The target is a CheY chemotaxis protein or CheY-like receiver domain from Spirosoma.

Target sequence: MDSLKTDQQTDTPYSPVHQHNFQKATLLVVEDQEDIWTLVHFSLKKFFPDVTLHRCANRKQVIGYLTNCLTNQTALPKLILQDLYLPQSAVGFGLLNDVRMLLGNQQQIPILVMSSSVAEADIRQAYQQGASFYIVKPQTMNRWLSLAQSLRQFWWEQGVLPLDSTGGSE

Starting nanobody, numbered sequentially rather than by an antibody scheme: QVQLVESGGGLVQAGGSLRLSCAASGFTLKSANMAWYRQAPGKEREWVAAIFEPNDFIKYADSVKGRFTISRDNAKNTVYLQMNSLKPEDTAVYYCYVFLEEDYWGQGTQVTVSA

The predicted pose of the binder on its target:
Amino acid sequence: MDSLKTDQQTDTPYSPVHQHNFQKATLLVVEDQEDIWTLVHFSLKKFFPDVTLHRCANRKQVIGYLTNCLTNQTALPKLILQDLYLPQSAVGFGLLNDVRMLLGNQQQIPILVMSSSVAEADIRQAYQQGASFYIVKPQTMNRWLSLAQSLRQFWWEQGVLPLDSTGGSE
Amino acid sequence: QVQLVESGGGLVQAGGSLRLSCAASGFTLKSANMAWYRQAPGKEREWVAAIFEPNDFIKYADSVKGRFTISRDNAKNTVYLQMNSLKPEDTAVYYCYVFLEEDYWGQGTQVTVSA
């Protein structure tokens, strides 16, 4: 009896803890360029058919979206994929500050910053201002698909996203 | 150029009230997310309250909920912090804050609450 359990090293693909990742799940994408959004949306849709993809094109739309979630006590996004240059990096850094100020320590939604910049200053500042991870933008469709697959596998299938991501009534 | 000027601080007895003002210039307040921070001596600067565009969504730190009220007057380009039921632990320098292309802080206004 117990020897059979020693070969079972993992839960089913969607254990109860991981199943929370898909409950009312939204992936928020912040991208100001329409052609880049089309590419990102296509790649994410292929690997996230069971997750709502919501786009914001600018800082104001993001804050409006999140404050509506908080006011209406509706589900916050499970993860934010944010471009740094929106269209300048100052806007992207401002957005990081706004989101962390708005959500506070009780709503630690992962923010994955996505940028073509490899500048050490941009990377350091993004992490200092609350980025959870820094992703260099892919340059080809195949690399976008690979990124989307990796995001699904790591953040959704293997990781545990924040629980209780409804708007803060507190 | 962006400037934030706080005023309205002073000495007040516990249980009293003060109203802080933050006059903004060099940008339009209606299009910005504004916050109040405070720093007690020997402590880190801490967030107190914020007001967000576009919905005028307001959030308070737990320590001031129900006692402080943030508001803004866009015609005067001014943000306010009404502080009621003040406690000695509210003693701090209060700063107005905005992030545009970088951090902008006011010079601060001292609030002292005596027992």

All structures and effects of edits described here come from computer predictions, not from measurements.

The first variant changes binder phenylalanine 52 to methionine. This CDR2 ring rests against the target's Ile63, Met101 and Leu102. Computed binding goes down, and the model cannot place the binder with confidence. Methionine is also hydrophobic, but its flexible chain probably fills this patch less well than a broad, rigid ring.

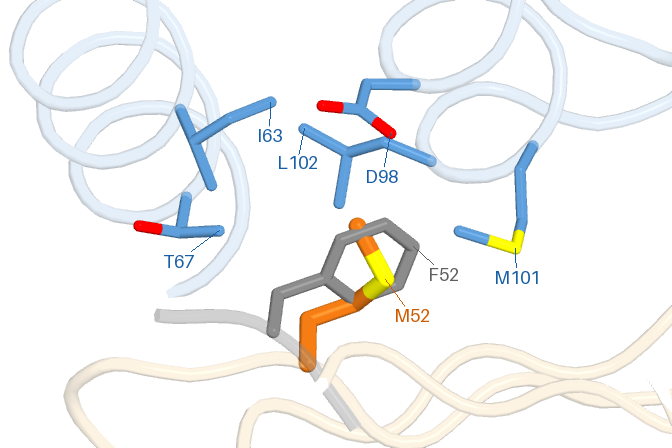
Phenylalanine 52 to methionine near target Ile63, Met101 and Leu102, with the old side chain gray, the new one orange and target residues blue. These views use one predicted model apiece and draw its polar contacts as dashes; the description keeps to bonds found in a majority of the models.

Two CDR3 edits come next, tyrosine 97 to glutamate and aspartate 103 to asparagine. Both original residues only graze the target's Asn97. The variant is less likely to bind, by the model, and has no reliable pose. Such faint contacts do not explain the drop, and neither edit can be blamed alone.

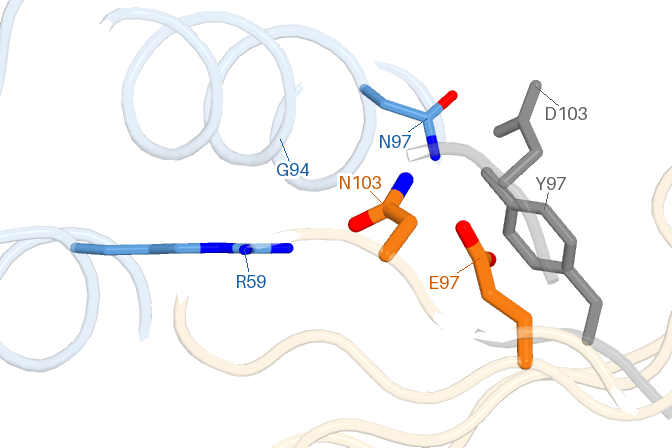
Tyrosine 97 to glutamate and aspartate 103 to asparagine, with target Arg59, Gly94 and Asn97.

In CDR2, proline 54 goes to methionine. The proline lies against a target helix at Lys60, Ile63 and Gly64. Computed binding falls, and the placement becomes uncertain. Proline may both stiffen the loop and fit closely over the glycine, where a longer side chain would be awkward.

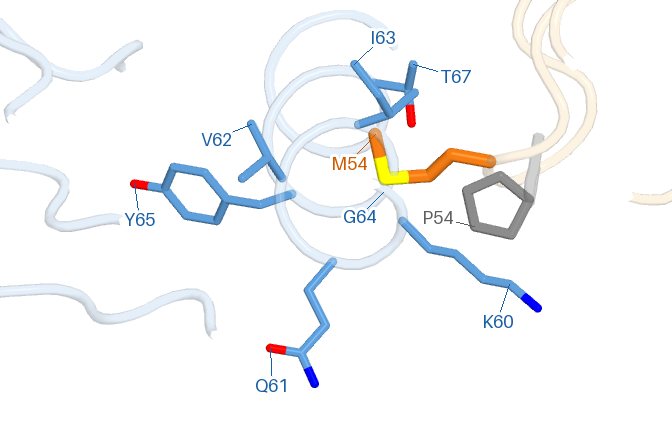
Proline 54 to methionine, laid onto the earlier design's pose, near target Lys60, Ile63 and Gly64.

The next variant pairs alanine 50 to histidine in CDR2 with leucine 100 to valine in CDR3. The alanine touches the target's Met101, while the leucine skims target Arg59 and Ala90. The model rates binding as less likely and finds no dependable pose. Histidine could crowd Met101, which binder Ala35 and Trp47 also touch, though the valine may contribute too.

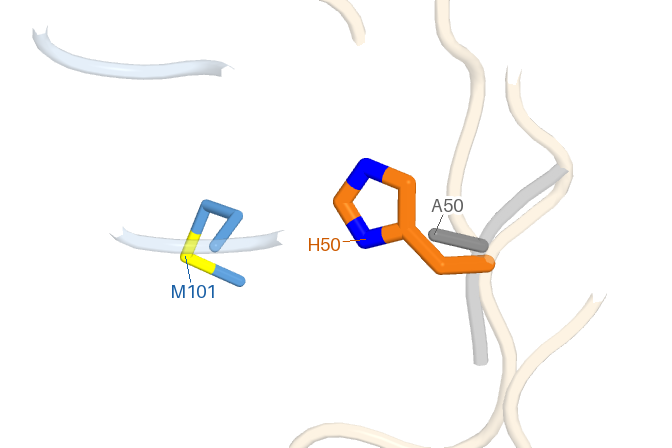
Alanine 50 to histidine, beside target Met101.

Binder phenylalanine 57, which covers the target's Thr67, Leu70 and Leu102, is changed to histidine. Computed binding drops, with no convincing arrangement of the complex. A smaller, more polar ring is probably a poorer partner for the leucines.

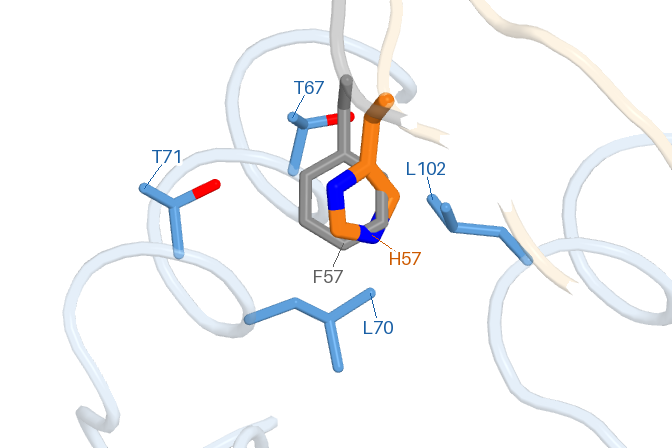
Phenylalanine 57 to histidine, with target Thr67, Leu70, Thr71 and Leu102.

Also in CDR2, glutamate 53 becomes aspartate. The glutamate makes only glancing contact with target Lys60 and Ile63. Computed binding goes up sharply, and this variant becomes the incumbent. Asp53 keeps those light contacts and adds one with target Arg59. The shorter side chain may hold its negative charge better beside Arg59 and Lys60, or settle the loop, but the contacts alone hardly explain so large a gain.

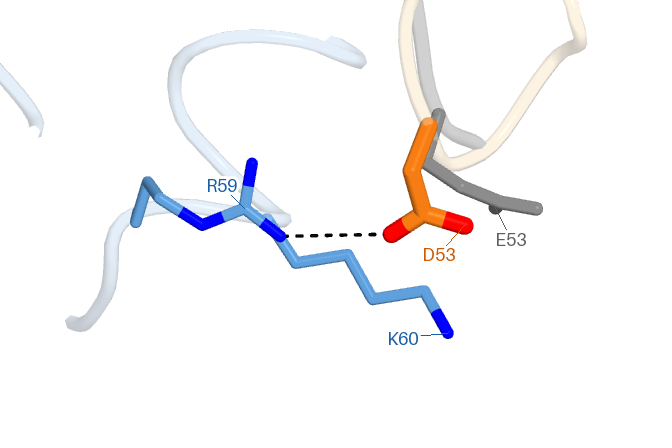
Glutamate 53 to aspartate, beside target Arg59 and Lys60.

On this background, aspartate 53 to glutamate is combined with lysine 59 to isoleucine. The aspartate brushes target Arg59, Lys60 and Ile63, and the binder's lysine hydrogen-bonds to the backbone of target Leu102. The variant is far less likely to bind, by the model, and its pose is unresolved. Restoring glutamate could account for much of that. Isoleucine also cannot make the lysine's hydrogen bond, but its separate cost is unknown.

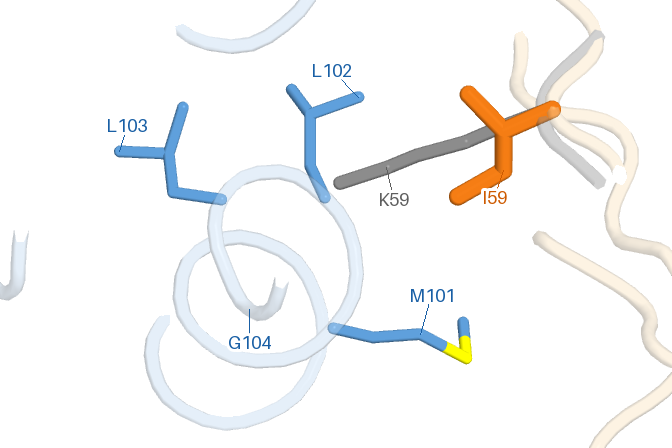
Lysine 59 to isoleucine, with target Met101, Leu102, Leu103 and Gly104.

Tyrosine 97 to glutamate is now tried with phenylalanine 99 to asparagine. In the incumbent, the tyrosine hydrogen-bonds to target Asn97, and the phenylalanine lies across target Phe93, Gly94, Asn97 and Gln129. Computed binding falls steeply, leaving no trustworthy pose. Removing both rings probably strips CDR3 of much of its packing surface, and the glutamate may be repelled by target Asp98.

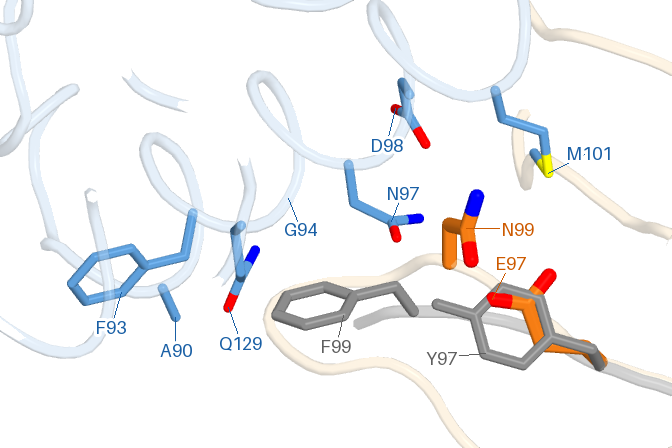
Phenylalanine 99 to asparagine and tyrosine 97 to glutamate, laid onto the earlier design's pose, near target Phe93, Gly94, Asn97 and Asp98.

A single edit follows, phenylalanine 99 to tryptophan, at the same contact with target Phe93, Gly94, Asn97 and Gln129. Here the model finds binding much less likely and cannot settle on a placement. Being aromatic is apparently not enough, and the larger ring system may not fit against this helix.

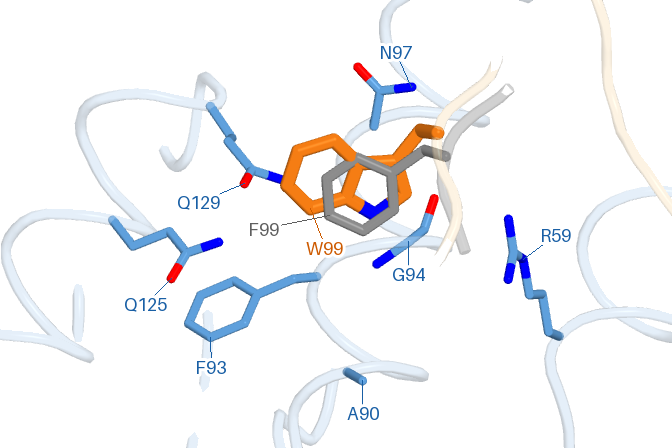
Phenylalanine 99 to tryptophan, among target Phe93, Gly94, Asn97 and Gln129.

Next, binder aspartate 103, in slight contact with target Asn97, becomes methionine. Computed binding stays about level, so the incumbent is kept. Met103 lies against target Phe93, Gly94 and Asn97. Binder framework residue Tyr37 gains a hydrogen bond to target Asn97 and contact with Met101, and binder Asn55 bonds to target Asn68. However, binder Asn33 stops packing against target Asp98, and binder Phe99 leaves target Phe93. The gains and losses seem to cancel.

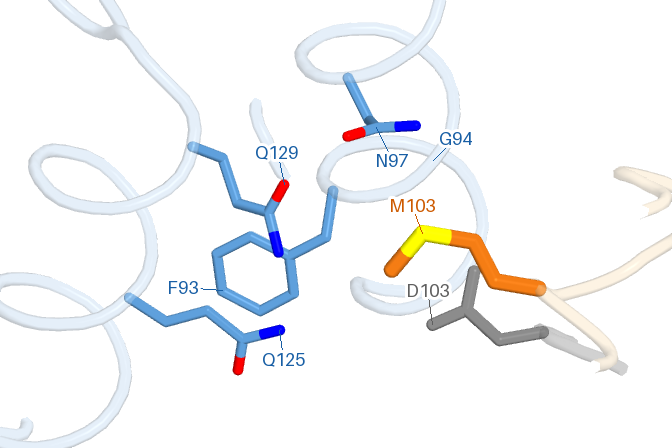
Aspartate 103 to methionine, with the old binder laid onto the new pose, near target Phe93, Gly94 and Asn97.

Another CDR3 variant joins phenylalanine 99 to glutamine with glutamate 101 to aspartate. The ring sits on the target surface around Phe93 and Gly94, while the glutamate just reaches target Ala90. Computed binding goes down by a wide margin. Gln99 contacts and hydrogen-bonds to target Arg59 instead, and Asp101 grazes target Val91. Binder Phe52 picks up target Asp98, but binder Asn33 loses its packing there, and binder Ala35 and Ala50 come away from target Met101. A new hydrogen bond probably cannot replace the ring's fit, although the two edits are not separated.

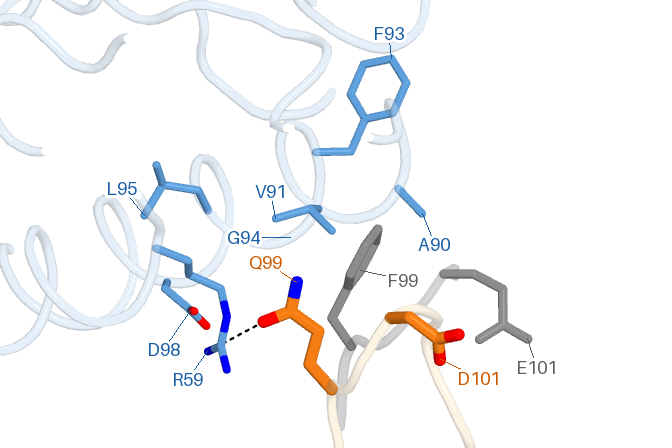
Phenylalanine 99 to glutamine and glutamate 101 to aspartate, with target Arg59, Val91, Phe93 and Gly94.

Glutamate 101 to aspartate appears again, this time with phenylalanine 57 to tyrosine. The glutamate is at the fringe by target Ala90, and the ring covers target Thr67, Leu70 and Leu102. The variant is more likely to bind, by the model, and becomes the incumbent with both edits. Each new residue keeps its predecessor's contacts, and binder Asn55 gains a hydrogen bond to target Asn68. Unlike histidine, tyrosine preserves the six-membered ring, which may be why it is accommodated. Which edit brings the gain is unclear.

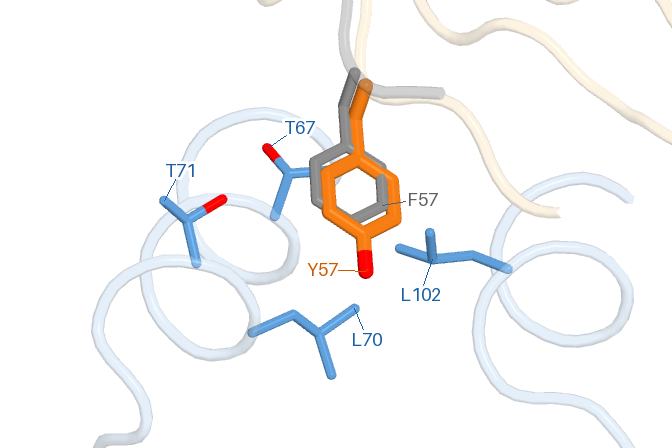
Phenylalanine 57 to tyrosine, with target Thr67, Leu70, Thr71 and Leu102.

The following variant combines leucine 100 to lysine with aspartate 103 to methionine. The leucine lightly touches target Arg59 and Ala90, and the aspartate now has no consistent partner. Computed binding rises, and both edits pass into the incumbent. Lys100 only skims Arg59, while Met103 again settles on target Phe93, Gly94 and Asn97. In CDR1, the Ser31 backbone and Asn33 gain hydrogen bonds to target Arg59, and binder Tyr37 bonds to target Asn97. Binder Phe99 gives up target Phe93 and its backbone bond to Arg59, and binder Lys59 loses a bond to the backbone of target Leu103. Since methionine alone made little difference earlier, the gain may depend on the lysine, the combination or the changed background.

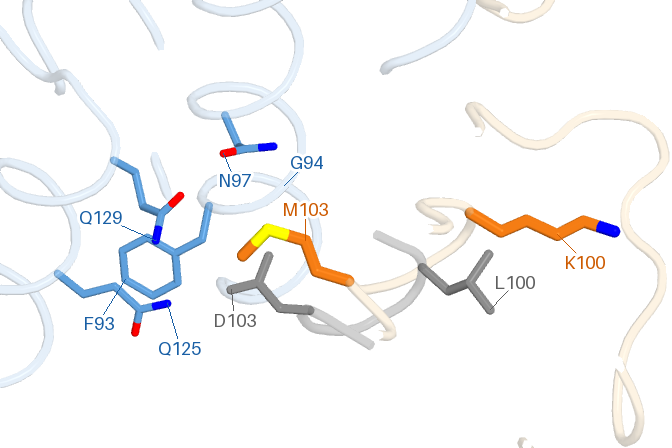
Aspartate 103 to methionine and leucine 100 to lysine, with the old binder laid onto the new pose, near target Phe93, Gly94 and Asn97.

Binder tyrosine 97 is then changed to histidine. By now the tyrosine hydrogen-bonds to target Asn97 and Asp98 and also leans on Asp98. Computed binding drops heavily. His97 retains only a faint contact with Asn97. Binder Met103 loses target Phe93 and Asn97, and binder Phe99 loses target Leu95, though binder Asn55 gains packing against target Thr67. Histidine is probably too short to replace the tyrosine's hydrogen bonds, and neighbouring CDR3 contacts seem to loosen as a result.

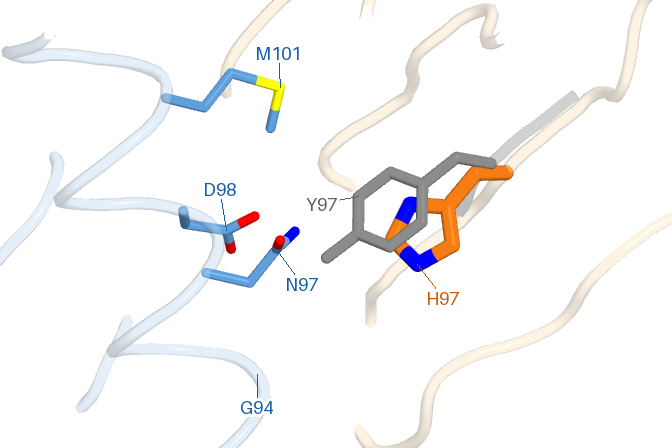
Tyrosine 97 to histidine, with target Gly94, Asn97, Asp98 and Met101.

Aspartate 53 to tyrosine is tried together with tyrosine 97 to lysine. In the incumbent, the aspartate forms salt bridges with target Arg59 and Lys60, and the tyrosine bonds to target Asn97 and Asp98. By the model, this variant is much less likely to bind, and no confident placement emerges. Either edit could be responsible, since one removes a well-matched charge and the other swaps a rigid ring for a flexible chain.

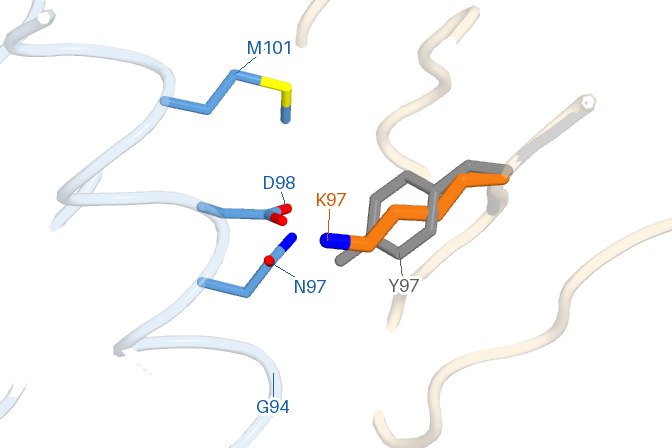
Tyrosine 97 to lysine, laid onto the earlier design's pose, near target Asn97, Asp98 and Met101.

The best design overall carries glutamate 53 to aspartate, phenylalanine 57 to tyrosine, leucine 100 to lysine, glutamate 101 to aspartate and aspartate 103 to methionine. Its computed binding is far above that of the start, and its interface is predicted with confidence.

Final sequence: QVQLVESGGGLVQAGGSLRLSCAASGFTLKSANMAWYRQAPGKEREWVAAIFDPNDYIKYADSVKGRFTISRDNAKNTVYLQMNSLKPEDTAVYYCYVFKDEMYWGQGTQVTVSA

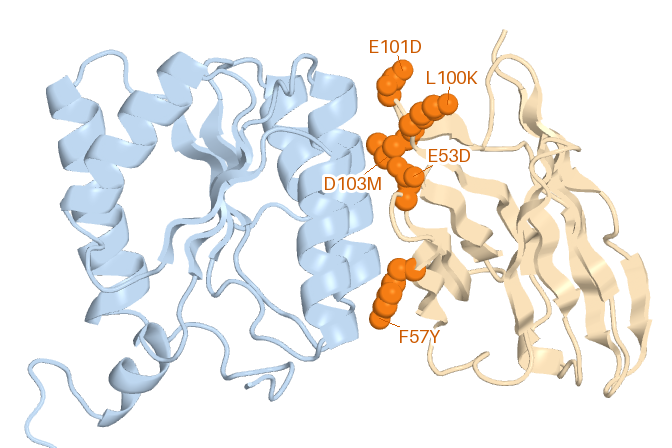
The whole final complex, with the target pale blue, the binder pale orange and side chains that differ from the start as orange spheres.

Against this target, the predictions favor a close hydrophobic fit bordered by polar contacts. The target's Met101 is enclosed by binder Ala35, Tyr37, Trp47, Ala50 and Phe52. Target Ile63, Leu70 and Leu102 suit six-membered rings, with phenylalanine at binder position 52 and tyrosine or phenylalanine at 57, while compact Pro54 fits over target Gly64. In CDR3, Phe99 lies over target Gly94 and Leu95, and Met103 can cover target Phe93, though it brought no clear predicted gain alone.

Among the polar contacts, the clearest preferences are a short acid at binder position 53, facing target Arg59 and Lys60, and tyrosine at 97, reaching target Asn97 and Asp98. Binder Ser31, Asn33, Tyr37, Asn55 and Lys59 supply further hydrogen bonds. Positions 100 and 101 lie at the margin and appear more tolerant.

The predictions argue against methionine at binder position 52 or 54, histidine at 57 or 97, glutamate at 53 and tryptophan at 99. On the weaker evidence of paired edits, they also discourage bulk at 50 or 53, isoleucine at 59, charge at 97 and polar side chains at 99.